# Shaping an antibody against the molybdopterin synthase sulfur carrier subunit

The site on the molybdopterin synthase sulfur carrier subunit poses a mixed chemical problem. Nonpolar side chains lie among arginines, beside a C-terminal tail that offers much exposed backbone. A binder must cover the greasy surface without leaving polar groups cut off from both water and bonding partners.

Target sequence: MTVRYFAAARAAAGVEHETVNLQPGATVADLVDTLRARGAALSAVLARCSYLRDGVAVRDTRTPLGDGQTVDVLPPFAGG

Starting antibody Fv: VH: EVQLVESGGGLVQPGGSLRLSCAASGFDFKYYQAHWVRQAPGKGLEWVASIYAALEKTSYADSVKGRFTISADTSKNTAYLQMNSLRAEDTAVYYCARVDEDSGGSPDGFDGGFLYWGQGTLVTVSS VL: DIQMTQSPSSLSASVGDRVTITCRASQSIDDDLAWYQQKPGKAPKLLIYSASTLQSGVPSRFSGSRSGTDFTLTISSLQPEDFATYYCQQQYDKTLTFGQGTKVEIK

Modelled complex:
Amino acid sequence: MTVRYFAAARAAAGVEHETVNLQPGATVADLVDTLRARGAALSAVLARCSYLRDGVAVRDTRTPLGDGQTVDVLPPFAGG
Amino acid sequence: EVQLVESGGGLVQPGGSLRLSCAASGFDFKYYQAHWVRQAPGKGLEWVASIYAALEKTSYADSVKGRFTISADTSKNTAYLQMNSLRAEDTAVYYCARVDEDSGGSPDGFDGGFLYWGQGTLVTVSS
Amino acid sequence: DIQMTQSPSSLSASVGDRVTITCRASQSIDDDLAWYQQKPGKAPKLLIYSASTLQSGVPSRFSGSRSGTDFTLTISSLQPEDFATYYCQQQYDKTLTFGQGTKVEIK
């Protein structure tokens, strides 16, 4: 699956996008945990981000993910 | 190159309505926050409304709540400001603006100021 | 709402002068403050963001600093092209409030 980073999340990740391999049945929460484990700077930014799955806002991070899907990582709305 | 172009300004009577457009190019508007800022003739800047289209989040200044609606059509890469119940004090140049996208790694997520501005569109509310 | 009290409202200075403009926030806003320059008939131009970070392409005579809730824009040596109105803006909460502006006039 593909992860795309925007704004402050892009700066913290150091890349615009990456491919991530997840186990079958993995959720958005599982993806976020995987990304946060990669480093302290990225982990701190991700704690405040919102996510899209295939362009649709994720309201519940227990949302399941498939292999061909894209997750967008968006910083919080202006002012928090 | 990032560009923002406002349109839809004009002369309107008090109580009337007008819809402003902010056409974006050089970036995908869906994934960024857009803002409307106005400036009455000879006066300072006043933030009006913001939208984060991908997250379906909006916010409004108290002076326009209930009268103005900010929206987006991501297929047209365009934001809109629907202005209803217009008053003389709404007379202003209306700018749309966007934050600098990648200026730092701030965990607050509102990283940078409004770097990109349109040229503005004049709204005149007069009898 | 967070109020941004900007001072002075206007000032006159000569080319080469050091100019200082201040904004005071009504509450803590961390470093979430931007400074803009606006010339008549033009859109605002971003000078400084995150209180002290100079935007790319902005001359080094501009600088920003913070002490608690007091923020300062400094022009170390005023140039003729610096005749403009300057605004601060808080970016800490959803209301994104601007200061009322400081008009800088050349003597």
């Amino acid at each position: 699956m593909t992860v795309r980073y925007f704004a402050a999340a892009r700066a913290a990740a150091g890349v615009e996008h990456e491919t991530v391999n997840l186990q079958p049945g993995a959720t958005v929460a599982d993806l976020v945990d995987t990304l946060r484990a990669r480093g302290a700077a990225l982990s701190a930014v991700l704690a405040r981000c919102s996510y899209l799955r295939d362009g649709v806002a994720v309201r519940d991070t227990r949302t399941p993910l498939g292999d061909g899907q894209t997750v967008d990582v968006l910083p919080p709305f202006a002012g928090g | 190159e990032v560009q923002l172009v406002e349109s839809g300004g004009g002369l309107v009577q008090p109580g009337g309505s007008l819809r402003l457009s902010c056409a974006a190019s050089g970036f995908d508007f869906k994934y960024y926050q857009a803002h409307w800022v106005r400036q009455a003739p000879g006066k300072g800047l006043e933030w009006v409304a913001s939208i984060y289209a991908a997250l379906e989040k909006t916010s409004y200044a108290d002076s326009v709540k209930g009268r103005f609606t900010i929206s987006a059509d991501t297929s047209k890469n365009t934001a809109y400001l629907q202005m209803n119940s217009l008053r003389a004090e709404d007379t202003a140049v209306y700018y749309c603006a966007r934050v600098d996208e990648d200026s730092g790694g701030s965990p607050d997520g509102f990283d940078g100021g409004f770097l990109y501005w349109g040229q503005g569109t004049l709204v005149t509310v007069s009898s | 709402d967070i109020q941004m009290t900007q001072s002075p409202s206007s000032l006159s200075a000569s080319v080469g002068d050091r100019v200082t403009i201040t904004c005071r926030a009504s509450q803590s806003i961390d470093d979430d403050l931007a400074w803009y320059q606006q010339k008549p008939g033009k859109a605002p131009k971003l000078l400084i963001y995150s209180a002290s970070t100079l935007q790319s392409g902005v001359p080094s005579r501009f600088s920003g600093s913070r002490s608690g809730t007091d923020f300062t824009l400094t022009i170390s040596s005023l140039q003729p092209e610096d005749f403009a109105t300057y605004y601060c803006q808080q970016q800490y909460d959803k209301t994104l409030t601007f200061g009322q502006g400081t008009k800088v006039e050349i003597k």

All structures and effects on binding described here come from computation, not measurement. Residues are numbered sequentially along each chain, and each design is compared with the parent sequence, the best found up to that point.

## The heavy chain around the target's tail

The first design combines heavy-chain Y52F in CDR-H2 with light-chain K94P in CDR-L3, and it outperforms the starting sequence in silico. The tyrosine lies against target L74 and F77 and hydrogen bonds to the backbone of P75. Phenylalanine gives up that bond but contacts the whole nonpolar stretch from L74 to F77, which may suit a ring without a hydroxyl. Light-chain position 94 only grazes the tail before and after. Neither mutation is tested alone, and both enter the parent sequence.

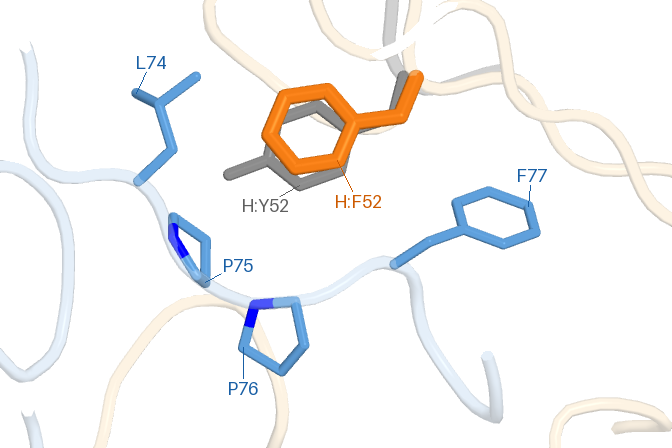
Heavy-chain Y52F is shown beside target L74 to F77, with the old side chain gray, the new one orange and the target blue. These views use one predicted model apiece and draw its polar contacts as dashes; the text goes by what most predictions agree on, which may be fewer bonds.

With heavy-chain K57I in CDR-H2 and S106M in CDR-H3, predicted affinity is far lower. In the parent sequence, the lysine rests against target F77 and the serine skims target A11. The variant cannot be placed reliably, so a poor fit of the branched isoleucine or the longer methionine remains conjecture.

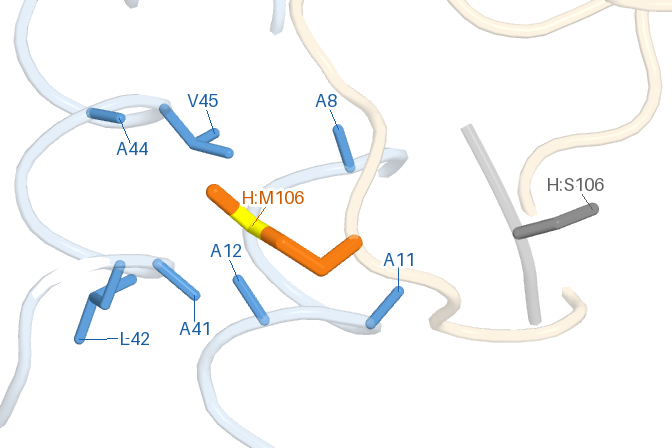
Heavy-chain S106M is laid onto the parent's pose, near target A8, A11, A41 and V45.

Heavy-chain Q33E, in CDR-H1, is expected to hurt. Glutamine hydrogen bonds to the backbone of target P76 and A78 and contacts F77 and A78, whereas glutamate keeps only F77. Heavy-chain S50 and S59 also lose target F77. The two side chains are similar in shape, so the likely difficulty is a negative charge beside backbone carbonyls and nonpolar groups.

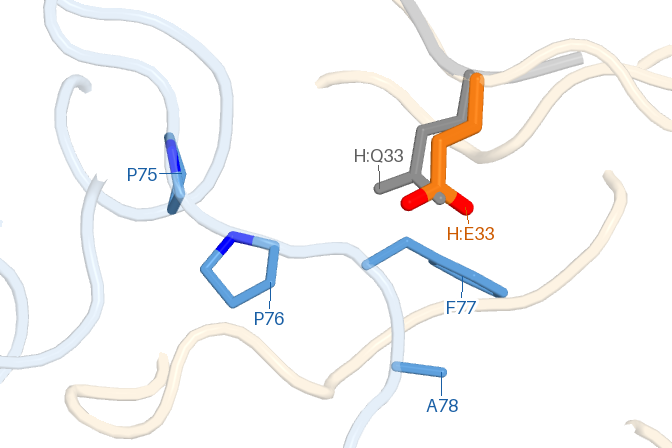
Heavy-chain Q33E is shown with target P75 to A78.

A design carrying heavy-chain K30L and Q33I with light-chain D93H ranks far worse. Before mutation, heavy-chain K30 bonds to the backbone of target G55 and heavy-chain Q33 to the tail, while light-chain D93 has no lasting contact. Both CDR-H1 replacements remove side-chain donors, but with no dependable model of the complex, the cause is unresolved.

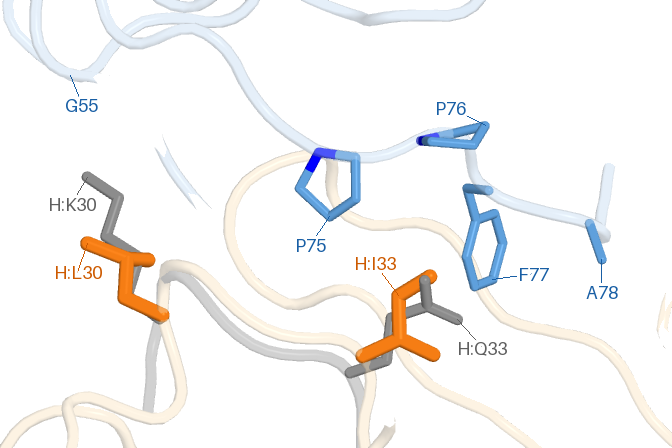
Heavy-chain Q33I and K30L appear with target G55 and P75 to A78.

## CDR-H2 and the target's strands

Heavy-chain I51V, F52I and L55K together are expected to give a much weaker binder. In the parent sequence, these positions respectively brush target F77, cover L74 to F77, and meet S50. No trustworthy pose emerges. Losing the flat ring could be costly, as could bringing a lysine toward a site bordered by arginines.

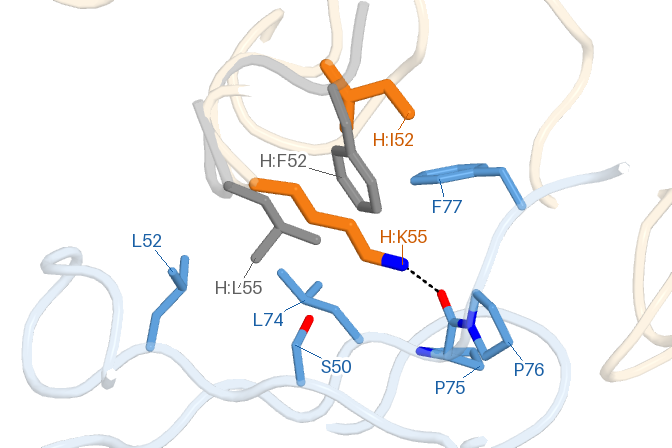
Heavy-chain L55K and F52I are drawn with target S50, L52 and L74 to F77.

The combination of heavy-chain F52L, A54Y and D108G underperforms severely in silico. The ring at position 52 again becomes aliphatic, and a bulky tyrosine replaces the alanine that sits against target L52. The aspartate, in CDR-H3, has no regular target partner. Crowding and lost aromatic contact are both plausible, but the modelled placement is too uncertain to distinguish them.

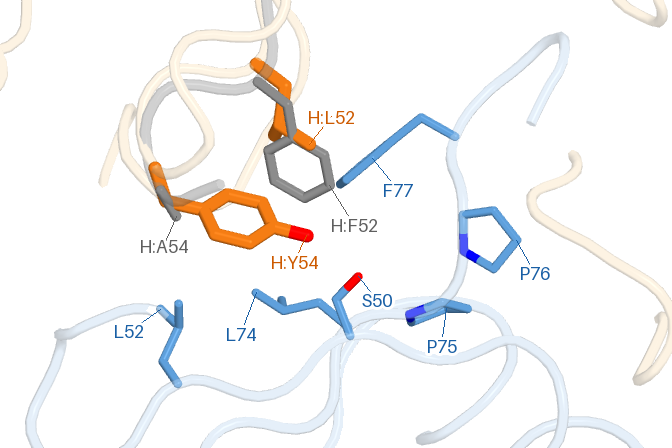
Heavy-chain A54Y and F52L are drawn with target S50, L52 and L74 to F77.

## CDR-H3 and neighboring CDR-H1

Heavy-chain S103Y lowers predicted affinity. The serine makes no consistent contact, and the tyrosine only just reaches target A8. Meanwhile, heavy-chain F110 trades target P75 for A78, suggesting that the added bulk shifts CDR-H3 for little return.

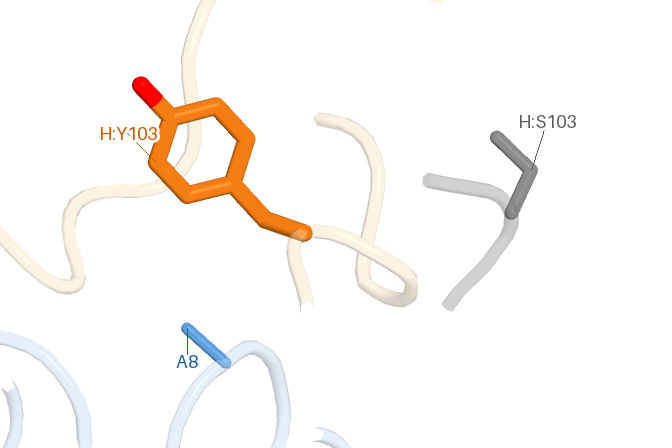
Heavy-chain S103Y is shown near target A8, with the old binder laid onto the new pose.

Heavy-chain G112F raises predicted affinity. Glycine has no stable contact here, whereas phenylalanine lies against target P76 and A78. The ring probably shields their nonpolar surfaces from water, and proline is a common partner for aromatic faces. This mutation joins the parent sequence.

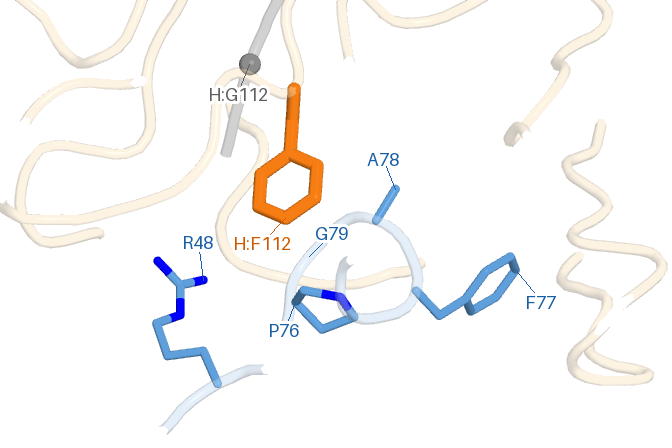
Heavy-chain G112F is shown with target R48 and P76 to G79, with the old binder laid onto the new pose.

Pairing heavy-chain Q33E with E101T gives a design that ranks far worse. The new glutamate retains target F77 and A78, including the A78 backbone bond, but loses the bond to P76. At heavy-chain position 101, threonine moves a backbone-to-backbone bond from target A7 to A8 and contacts A7 in place of P75, which suggests that CDR-H3 has slipped.

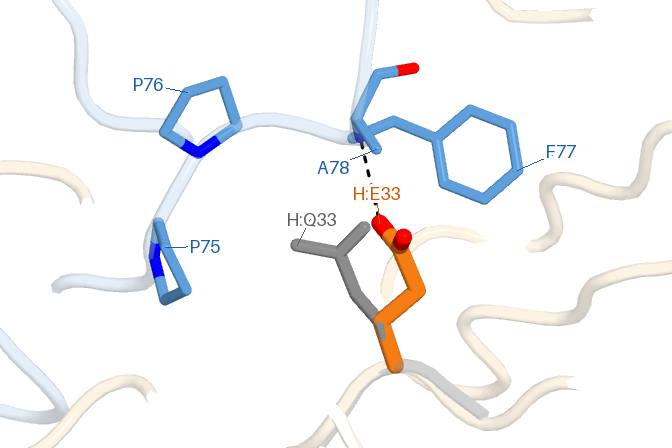
Heavy-chain Q33E, from the paired design, appears beside target P75 to A78.

Heavy-chain Q33E alone, now in the background containing F112, underperforms in silico. It again preserves the bond to target A78 and loses that to P76. The penalty is smaller than for the pair, implying that E101T adds harm of its own there.

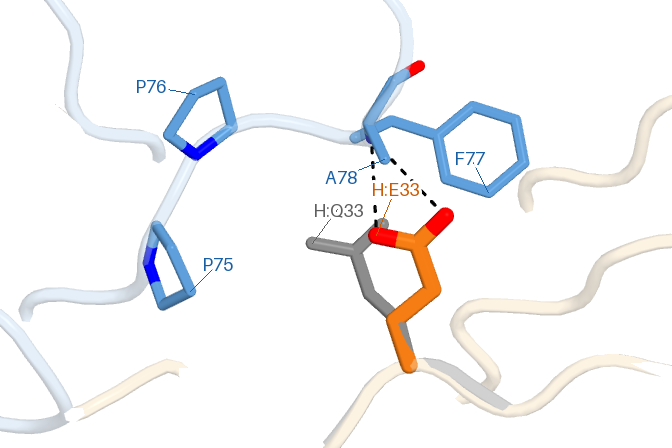
Heavy-chain Q33E, as a single mutation, appears beside target P75 to A78.

Heavy-chain G104L leaves predicted affinity about the same. The glycine lies at the fringe of target A11, and the leucine finds no steady partner, so its nonpolar surface presumably goes unused. The parent sequence keeps glycine.

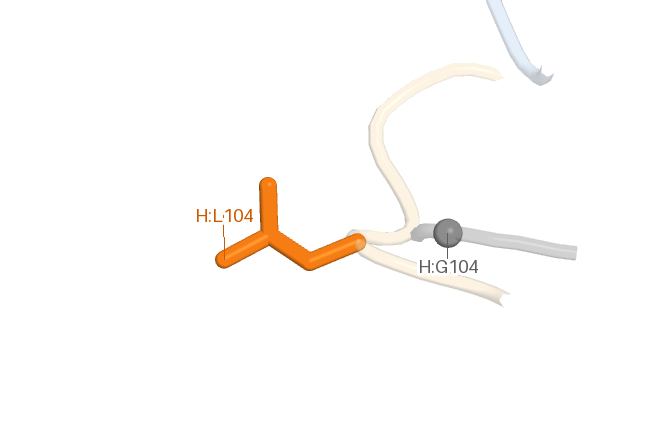
Heavy-chain G104L is shown with the old binder laid onto the new pose and no target residue close enough to draw.

## The surroundings of target F77

Heavy-chain Q33L, T58L and G109R, one in each heavy-chain CDR, rank about level with the parent sequence and are not kept. L33 touches target F77 but loses the backbone bonds and the A78 contact, while positions 58 and 109 stay peripheral. Elsewhere, heavy-chain Y32, S103 and F112 gain contacts with target F6, A8 and G79, respectively. These gains may offset the loss, or a neutral leucine may simply be easier to bury here than glutamate.

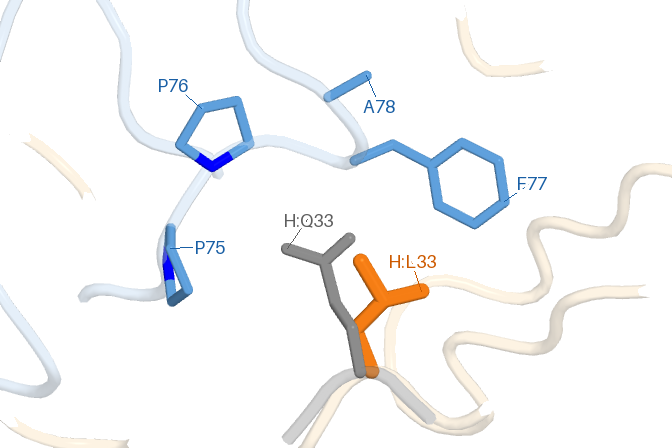
Heavy-chain Q33L is drawn with target P75 to A78.

Heavy-chain L55V, S59G and D102S are expected to hurt greatly. In CDR-H2, the shorter valine loosens the contact with target S50 and L74, and glycine scarcely reaches F77, which serine had contacted. In CDR-H3, removing the aspartate ends a salt bridge with target R10. Light-chain Q91 also loses its backbone bond to target G79. Every mutation trims a contacting side chain, so the cost may be shared.

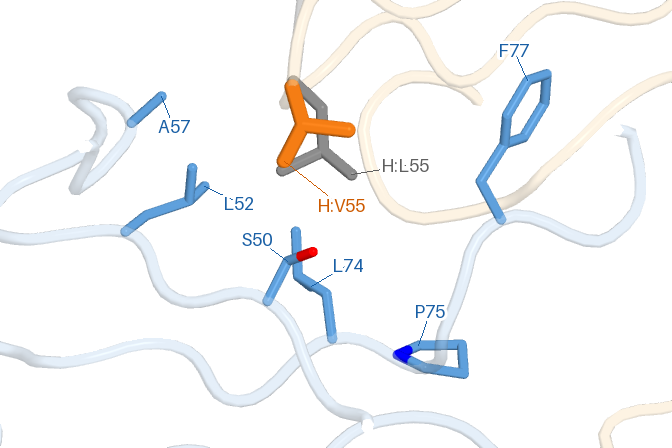
Heavy-chain L55V is shown among target S50, L52, A57 and L74.

With heavy-chain K57L and P107S and light-chain L96Y, the design is expected to be a stronger binder. Leucine maintains the contact with target F77 without lysine's charge, and the CDR-H3 serine comes just within reach of target A41. In CDR-L3, tyrosine hydrogen bonds to the backbone of target F77 from a previously disengaged position. Heavy-chain Q33 shifts a bond from target A78 to F77, and heavy-chain F112 and light-chain D32 gain target G79, although heavy-chain S59 lets go of F77. Better pairing of the tail's backbone may explain the gain, but no mutation is isolated. All three are kept.

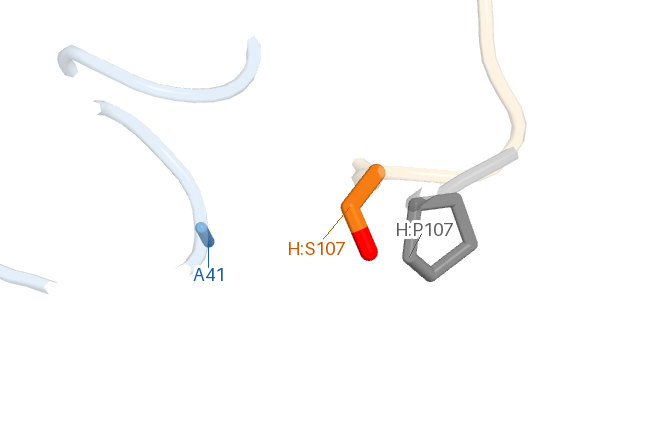
Heavy-chain P107S is shown near target A41.

For heavy-chain S50Q and G105D, predicted affinity is far lower. The CDR-H2 serine fits against target F77, and the CDR-H3 glycine lightly touches target A11. Glutamine may crowd the ring, or aspartate may restrict the loop, but there is no reliable structure against which to check either idea.

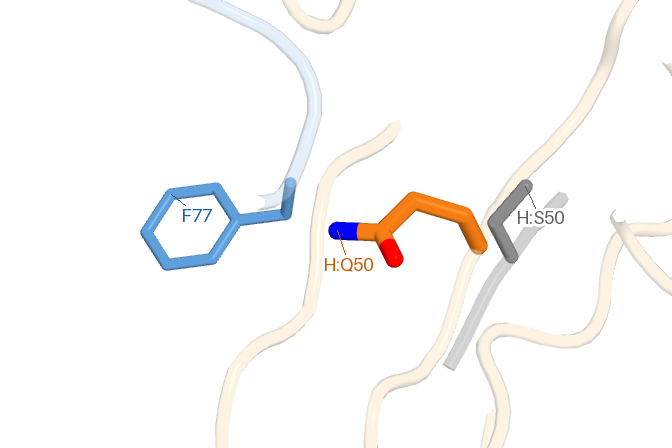
Heavy-chain S50Q is shown beside target F77.

## The whole interface

The best design carries heavy-chain Y52F, K57L, P107S and G112F with light-chain K94P and L96Y. It ranks far better than the starting sequence, and its interface is predicted with moderate confidence.

Final sequence: VH: EVQLVESGGGLVQPGGSLRLSCAASGFDFKYYQAHWVRQAPGKGLEWVASIFAALELTSYADSVKGRFTISADTSKNTAYLQMNSLRAEDTAVYYCARVDEDSGGSSDGFDFGFLYWGQGTLVTVSS VL: DIQMTQSPSSLSASVGDRVTITCRASQSIDDDLAWYQQKPGKAPKLLIYSASTLQSGVPSRFSGSRSGTDFTLTISSLQPEDFATYYCQQQYDPTYTFGQGTKVEIK

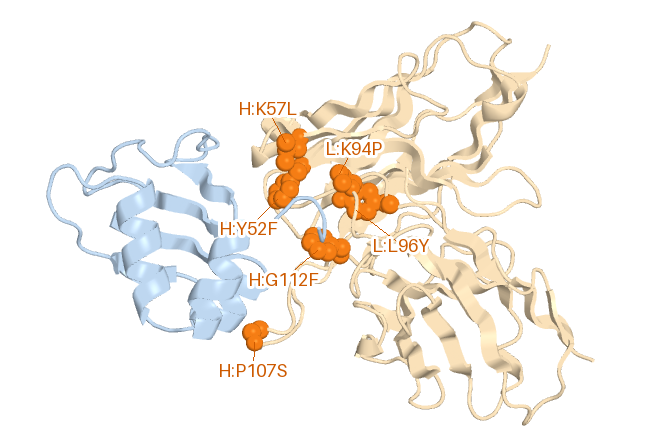
The final complex is shown with the target pale blue, the binder pale orange and the mutated side chains as orange spheres.

The predictions favor enclosing the target's tail with nonpolar side chains while hydrogen bonding to its backbone. Aromatic heavy-chain F52, F110 and F112 cover target L74 to G79, and small S50 and aliphatic L57 of the heavy chain flank target F77. Neutral donors, heavy-chain Q33 and light-chain Y96, engage the tail's backbone, as do the backbones of light-chain Q91 and Y92. Beyond the tail, heavy-chain Y31, A54 and L55 cover the target's strands, and acidic heavy-chain E56 and E101 pair with target R59 and R10.

The clearest mutations to avoid are heavy-chain Q33E and S103Y, each disfavored alone. Evidence from combined mutations also argues, less firmly, against removing the ring at heavy-chain position 52, enlarging heavy-chain S50 or A54, shortening L55 in the same loop, or replacing the CDR-H3 acids E101 and D102.